# Side-chain swaps in a minibinder against an ImmA/IrrE family metallo-endopeptidase

The target is an ImmA/IrrE family metallo-endopeptidase from Bacillota.

Target sequence: MGDVLGYYNSYKRIHFIHINNSISDSLQKFVCAHELGHAILHHDANTPFLKKNTFYSTEKIEAEANAFAVELLIPDEVVYEYKDTSVTINEVAEIYGVPKEVSHLKLINM

Starting binder sequence: PPGVIIFVIKDEGVTTLAIIDDDDVDITEIIRAIAAVIDKVFNDDDDDETVIEVRATKSELRN

Folding the sequences together gives this model.
């Protein structure tokens, strides 16, 4: 897969999520959640390949997939557990496998 | 009845999930099925293919 972390495609009624398995387990989790966002929200659209440099994408389709993945991996209950601590959202994201580049999406969605 | 079947194919360098659903599938069930697959991937499952079925199969009614 090279620089690609994952991608989504579909054939007929089959949704395919392809995950680079040379990366850390926690990043594989985020990649899976991101591509699941495409399967649910954008299943008939041409979605770009996920790369580390696309975490900063302002394109609506990628931002929606990133936000979906953040919500899936960091439930509100988790944020509540750390609310009264000195733990930052970046630190919570690291524990739950969410790249720090997108961890701010959790606070925006609350 | 709606059902979701997920095949997990582990190969060198890539893991592929093939998700087969009906038109009527509840989105919550798809999310639950994917969450279960994520847990298996991270628990060092040795199987090259894994089938996770969220609901009863429809093949039961075939002639």

All structures and effects described here are model predictions, untested by experiment.

## Ile19→Lys, Asp21→Leu, Phe42→Tyr

Binder Ile19, on strand 2, pairs backbone to backbone with target His15 and packs against target Ile17. Binder Asp21 grazes target Arg13 and His15, while binder Phe42, in a loop, rests on target Gln28 and Lys29.

Placed in the starting design, these swaps seem strongly unfavorable to predicted binding, so the start remains the running best. No reliable complex emerges. Lysine's charge may suit the nonpolar contact poorly, but no swap is tested alone.

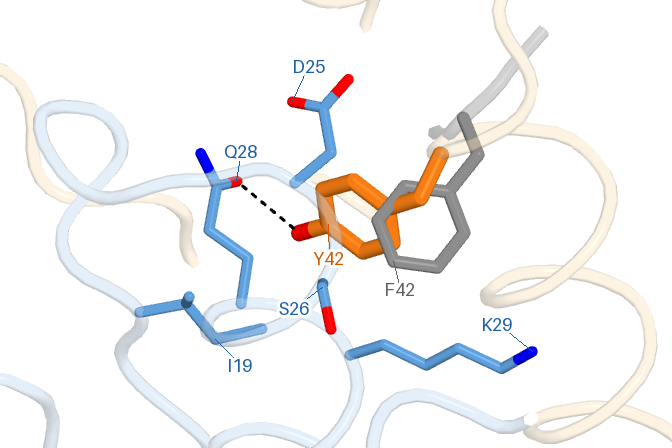
Phe42→Tyr, with the old side chain gray, the new one orange, and target Ile19, Asp25, Gln28 and Lys29 blue. Here and below, any dashes link polar atoms that lie close in one sampled model; some don't hold up in repeat predictions, and the text doesn't count them.

## Gly13→Phe, Thr15→Ile, Asp21→Ser

The binder's loop residue Gly13 and strand residue Thr15 both hydrogen-bond to target Asn21, and Thr15 also pairs with target Ile19. Binder Asp21 brushes target Arg13 and His15.

The variant gives roughly unchanged predicted affinity and is set aside. Backbone pairing survives, perhaps explaining the tolerance. Binder Ile15 now packs against target Asn21, while binder Ser21 makes no lasting contact.

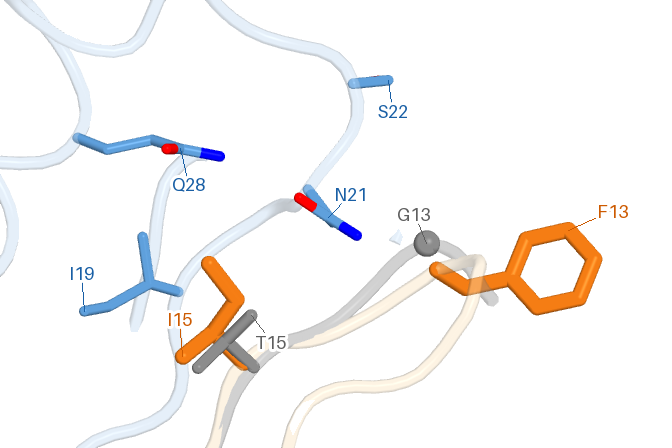
Thr15→Ile and Gly13→Phe beside target Ile19, Asn21, Ser22 and Gln28.

## Ile19→Met, Asp21→Asn, Phe42→Ala

Binder Ile19 lies against target Ile17, binder Asp21 skims target Arg13 and His15, and binder Phe42 covers target Gln28 and Lys29.

The swaps leave an about equally good binder in the prediction and are not kept. Binder Met19 retains its backbone bond and leans on target His15, while binder Asn21 and Ala42 make only glancing contacts. The ring at position 42 appears dispensable here.

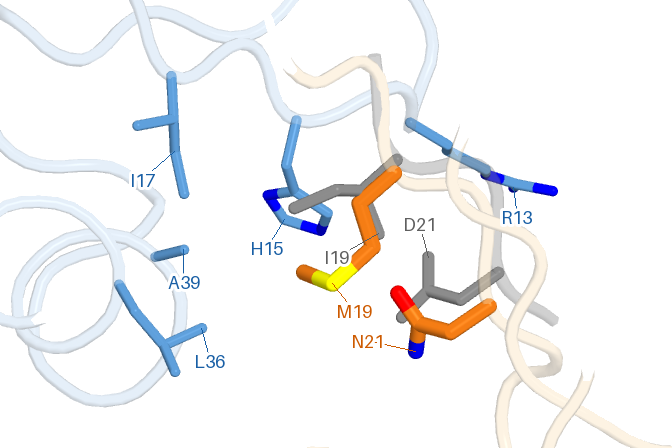
Ile19→Met and Asp21→Asn near target Arg13, His15 and Ile17.

## Ala18→Leu, Asp21→Glu, Ile30→Val

Here the swaps involve binder Ala18, which packs against target Phe16, the loosely engaged Asp21, and Ile30 on helix 1, which has no stable contact.

Modelled binding is essentially unaffected, and the running best stands. Binder Leu18 still meets target Phe16, binder Glu21 hydrogen-bonds to target Arg13 and His15, and binder Asp39 gains a salt bridge to target Lys29. Such polar bonds may only repay the cost of displacing water.

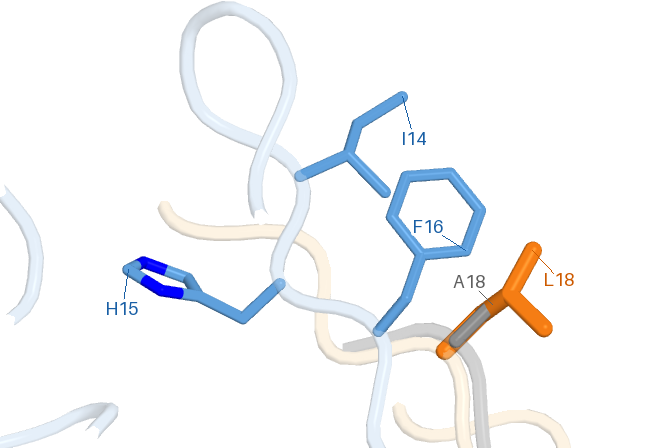
Ala18→Leu with target Ile14, His15 and Phe16.

## Asp11→Ser, Ile19→His, Ile34→Val

Binder Asp11, on strand 1, makes a backbone hydrogen bond to target Asn21. Binder Ile19 touches target Ile17, and binder Ile34, on helix 1, touches target Leu36.

The change is about neutral for predicted binding and is dropped. Binder Ser11 and Val34 preserve the old contacts, while binder His19 packs against target His15 and stays paired with it. Position 19 thus seems to accept more than isoleucine.

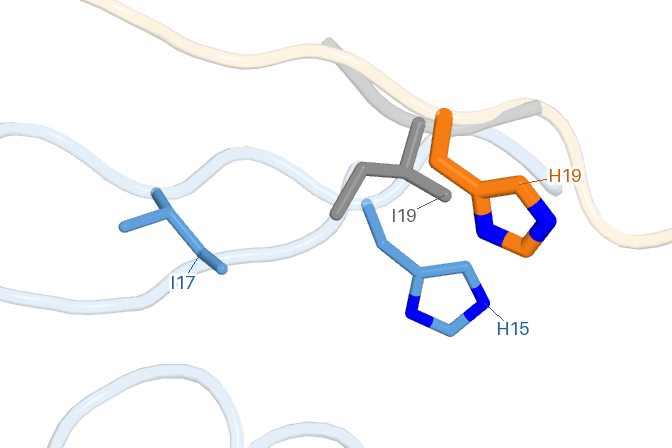
Ile19→His beside target His15 and Ile17.

## Leu17→Lys, Ile19→Phe, Val41→Ile

Binder Leu17 and Ile19 pair with the backbones of target Ile17 and His15, respectively. Binder Val41, on helix 1, has no consistent target partner.

In the running best, these swaps appear highly unfavorable to computed binding and are discarded. The binder cannot be placed with confidence. A charge at position 17 or a bulky ring at 19 might disturb the strand pairing.

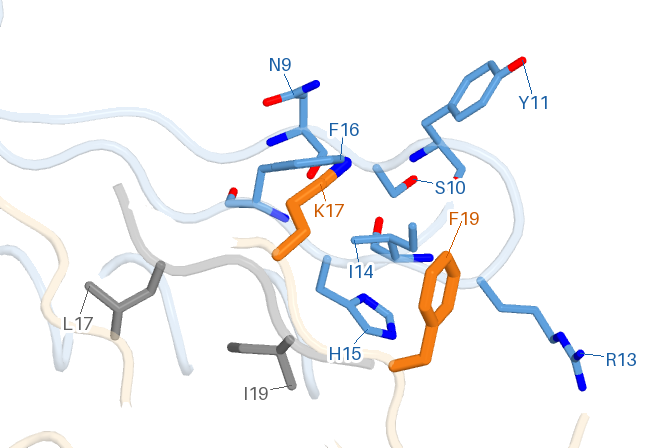
Ile19→Phe and Leu17→Lys, overlaid on the earlier design's pose, near target Tyr11, Arg13, Ile14, His15 and Phe16.

## Glu12→Asn, Gly13→Lys, Val41→Ser

In the binder's loop, Glu12 grazes target Asn21 and Gly13 bonds to it through the backbone. Binder Val41 makes no lasting contact.

This variant brings a large loss of predicted affinity and is not kept. Its position on the target is uncertain, so contacts cannot explain the loss. Phenylalanine was tolerated at 13, which suggests that losing glycine is not the whole cause.

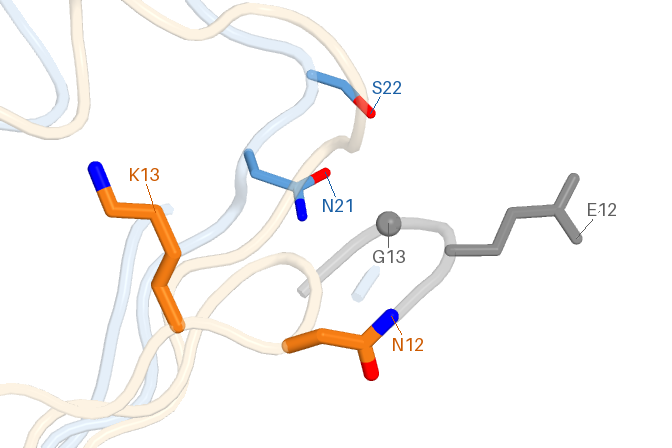
Gly13→Lys and Glu12→Asn, overlaid on the earlier design's pose, beside target Asn21 and Ser22.

## Ala18→Tyr, Ile27→Phe, Ile38→Arg

Binder Ala18 touches target Phe16. On the binder's helix, Ile27 meets target Ile40, and Ile38 meets target Lys29 and Cys32.

The swaps leave a weaker predicted binder and are dropped. No dependable bound arrangement is found. Arginine near target Lys29 could be repelled, though the two new rings could also crowd the interface.

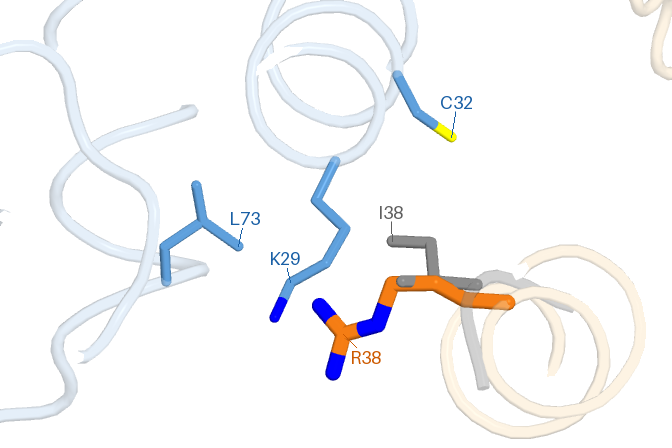
Ile38→Arg with target Lys29, Cys32 and Leu73.

## Val14→Thr, Leu17→Phe, Ile27→Leu

Under examination are binder Val14, which packs against target Met1 and His18, binder Leu17, paired with target Ile17, and binder Ile27, against target Ile40.

Predicted binding is largely unaffected, so the running best is unchanged. Binder Phe17 reaches target Ile19 and Cys32, binder Thr14 loses target His18, and binder Leu27 keeps the old contact. The gain and loss may offset each other.

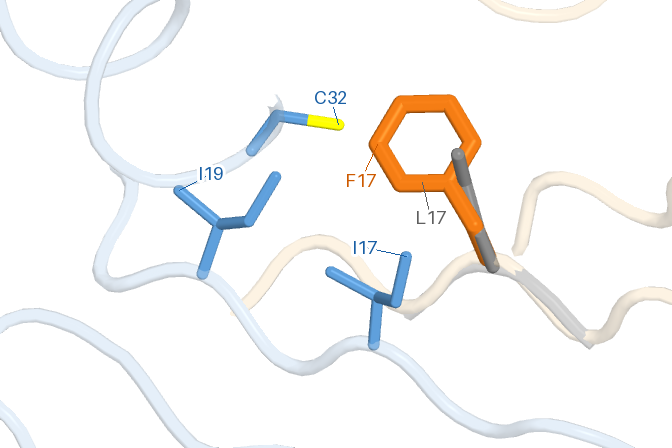
Leu17→Phe among target Ile17, Ile19 and Cys32.

## Leu17→Ser, Ile27→Val, Ile30→Leu

Binder Leu17 pairs with target Ile17, binder Ile27 rests on target Ile40, and binder Ile30 has no steady partner.

The change badly hurts predicted binding and is discarded. The model settles on no convincing complex. Serine and lysine at 17 both accompany large losses while phenylalanine does not, suggesting that this position needs a sizeable nonpolar side chain.

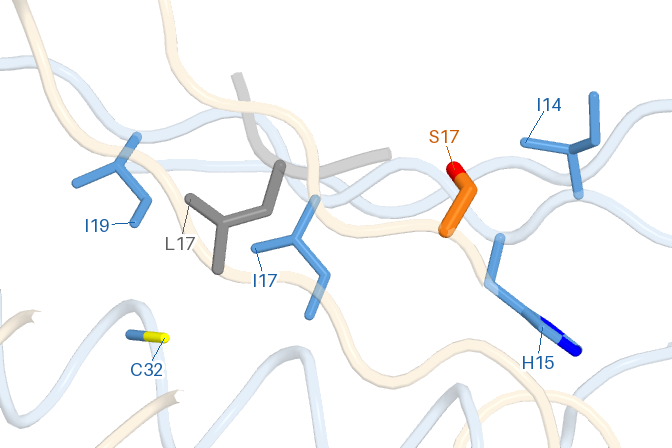
Leu17→Ser, overlaid on the earlier design's pose, near target Ile17, Ile19 and Cys32.

## Ala18→Glu, Asp23→Leu, Ile30→Met

Binder Ala18 sits against target Phe16, the binder's loop residue Asp23 brushes target Arg13, and binder Ile30 lacks a stable contact.

These swaps seem inconsequential for modelled binding and are not carried forward. Binder Glu18 and Leu23 keep the old contacts, and binder Met30 reaches target Ile40. Position 18 accepts both leucine and glutamate, so it is probably partly exposed.

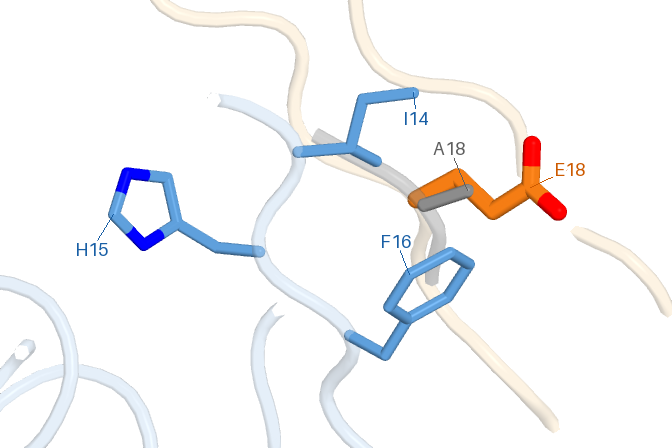
Ala18→Glu with target Ile14, His15 and Phe16.

## Ile19→Met, Ile20→Arg, Asp22→Glu

Binder Ile19 and Ile20 pack against target Ile17 and Ile14, respectively. Binder Asp22, in a loop, has no regular partner.

The variant is near parity in predicted affinity and is set aside. Binder Met19 shifts to target His15, binder Arg20 only skims the target, and binder Glu22 stays unengaged. Binder Asp21 gains a backbone bond and salt bridge with target Arg13, possibly compensating for lost packing.

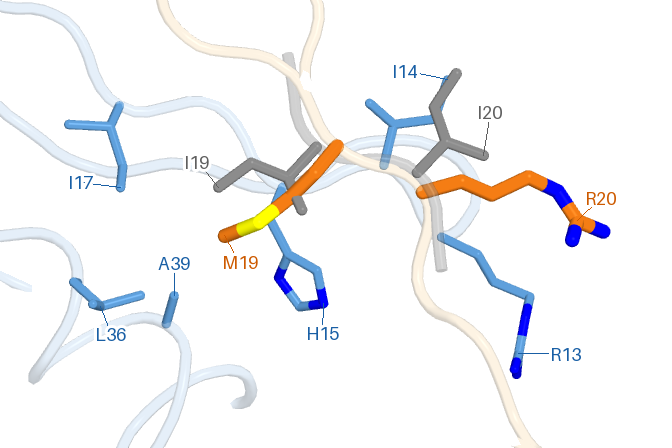
Ile19→Met and Ile20→Arg near target Arg13, Ile14, His15 and Ile17.

## Asp21→His, Ile27→Ala, Ile38→Met

Binder Asp21 lightly touches target Arg13 and His15. Binder Ile27 packs against target Ile40, and binder Ile38 against target Lys29 and Cys32.

The swaps leave a stronger predicted binder, which becomes the running best. Binder His21 hydrogen-bonds to target His15, while binder Ala27 and Met38 keep their partners. Binder Phe42 adds target Ile19, and binder Asn43 bonds to target Lys29. Small alanine and flexible methionine may let the helix seat better, but the credit belongs to the set.

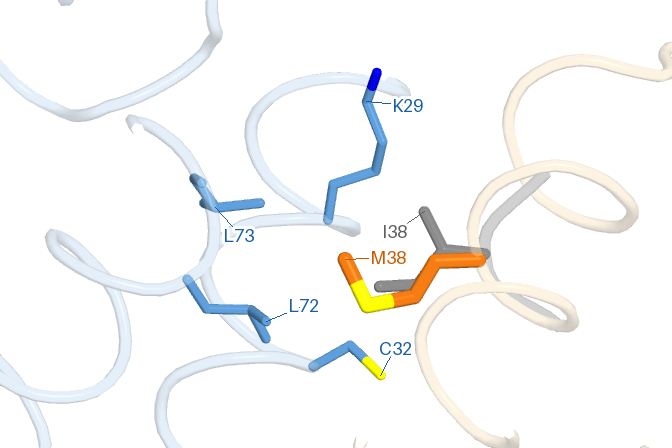
Ile38→Met with target Lys29, Cys32, Leu72 and Leu73.

## Asp11→Glu, Ile31→Thr, Asp44→Gly

In the new running best, binder Asp11 bonds to target Asn21 and the binder's helix residue Ile31 touches target Phe68. Binder Asp44, in a loop, has no lasting contact.

Computed binding is enhanced, and all three swaps are kept. Binder Glu11 retains the backbone bond, binder Thr31 packs against target Leu36 and Leu72, and binder Met38 also reaches Leu72. Binder Gly44 makes a backbone hydrogen bond to target Asp25, though binder Asn43 loses its bond to target Lys29. A closer fit of helix and loop is a plausible reason.

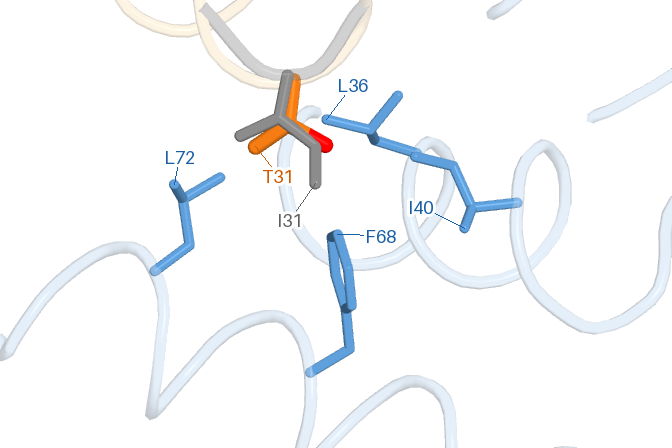
Ile31→Thr among target Leu36, Ile40, Phe68 and Leu72.

## Asp23→Glu, Ile34→Val, Ala56→Phe

Binder Asp23 now forms a salt bridge with target Arg13. Binder Ile34 touches target Leu36, and binder Ala56, on strand 3, has no stable target contact.

The change helps predicted binding and joins the running best. Binder Glu23 only grazes Arg13, Val34 keeps Leu36, and Phe56 remains unengaged. Elsewhere, binder Ile30 reaches target Ile40 and binder Asp39 bridges to target Lys29, while binder Met38 loses target Leu72. These contacts do not clearly explain the gain, since valine at 34 and this bridge each appeared in neutral variants.

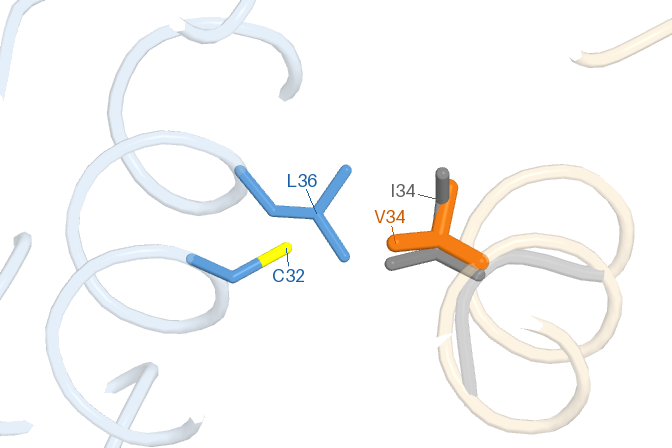
Ile34→Val beside target Cys32 and Leu36.

## Leu17→Met, Asp39→Glu, Gly44→Asp

Binder Leu17 pairs with target Ile17, binder Asp39 bridges to target Lys29, and binder Gly44 bonds to target Asp25.

Placed in the running best, the swaps seem to matter little for predicted binding and are dropped. Binder Met17 adds packing against target Cys32, but the salt bridge fades, binder Ile19 loses target Ile17, and binder Asp44 approaches the like-charged target Asp25. The new packing may compensate, or the lost contacts may be worth little.

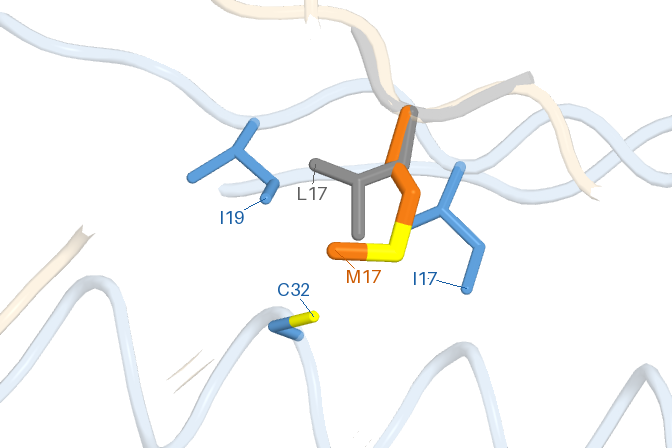
Leu17→Met with target Ile17, Ile19 and Cys32.

## Gly13→Arg, His21→Phe, Asn43→Phe

Binder Gly13 hydrogen-bonds to target Asn21, and binder His21 to target His15. The binder's loop residue Asn43 brushes target Asp25.

The variant shows a loss of predicted affinity and is not kept. Binder Arg13 retains backbone pairing, binder Phe21 packs against target His15, and binder Phe43 against target Asp25 and Lys29. Binder Gly44 loses its bond, and binder Ile19 and Phe42 lose some packing. Rings probably substitute poorly for hydrogen bonds at these polar sites.

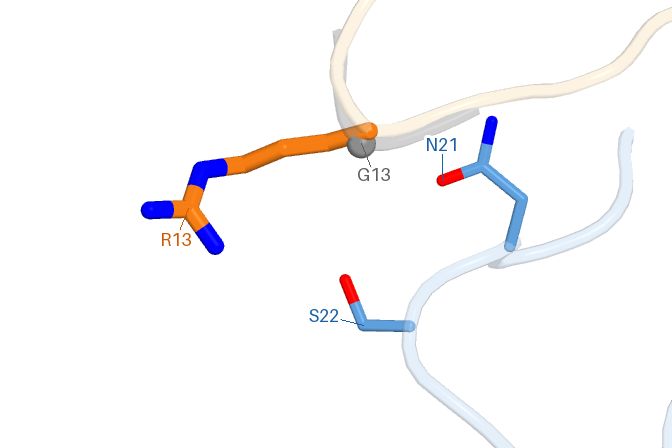
Gly13→Arg beside target Asn21 and Ser22.

## Ala27→His, Met38→Pro, Phe42→Leu

Binder Ala27 meets target Ile40, and binder Met38 meets target Lys29 and Cys32. Binder Phe42 spans target Ile19, Gln28, Lys29 and Cys32.

The swaps leave a far weaker predicted binder and are discarded. Binder His27 keeps its contact, but Pro38 has no steady partner and Leu42 holds only target Lys29. Proline lacks the backbone NH that a helix needs, making it the likeliest cause, although it is not tested alone.

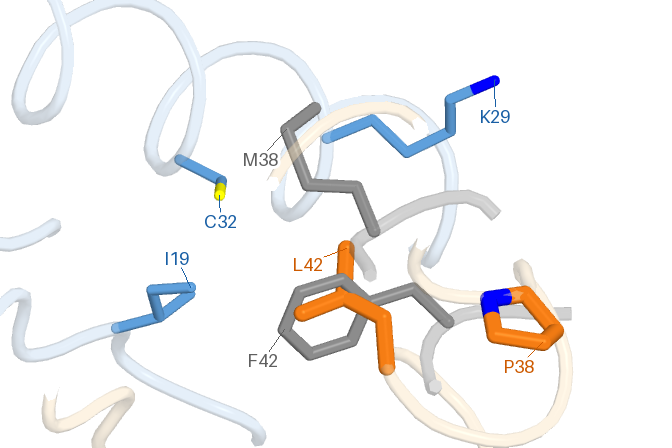
Phe42→Leu and Met38→Pro, with the old binder overlaid on the new pose, near target Ile19, Lys29 and Cys32.

## The final design and the target's preferences

The overall best design combines Asp21→His, Ile27→Ala and Ile38→Met; Asp11→Glu, Ile31→Thr and Asp44→Gly; and Asp23→Glu, Ile34→Val and Ala56→Phe. It is predicted to bind far better than the start, with a confidently modelled interface.

Final binder sequence: PPGVIIFVIKEEGVTTLAIIHDEDVDATEITRAVAAVMDKVFNGDDDDETVIEVRFTKSELRN

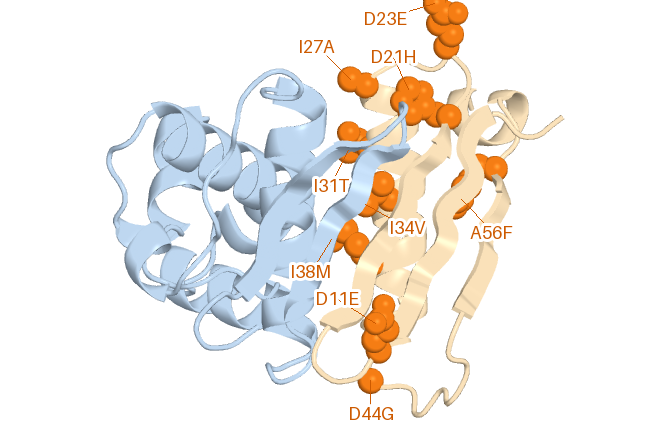
The whole final complex, with the target pale blue, the binder pale orange, and side chains that differ from the start as orange spheres.

The predictions favor a binder whose residues 13 to 19 pair through the backbone with target His15 to Asn21. Along this stretch, binder position 17 appears to need a substantial nonpolar side chain such as leucine, methionine or phenylalanine. Position 19 accepts isoleucine, methionine or histidine, and position 18 is fairly permissive.

They also favor a helix lying against target Lys29, Cys32, Leu36, Ile40 and Leu72. The best design uses compact side chains at binder positions 27, 31 and 34, isoleucine at 30 and methionine at 38, followed by phenylalanine at 42. Binder His21, Asp39 and Gly44 add polar contacts, though the last two appear replaceable.

The predictions argue against lysine or serine at binder position 17, lysine at 19, positive charge at 13, arginine or proline at 38, and phenylalanines at 21 and 43 together. Each of these came with other swaps, so each warning remains an inference.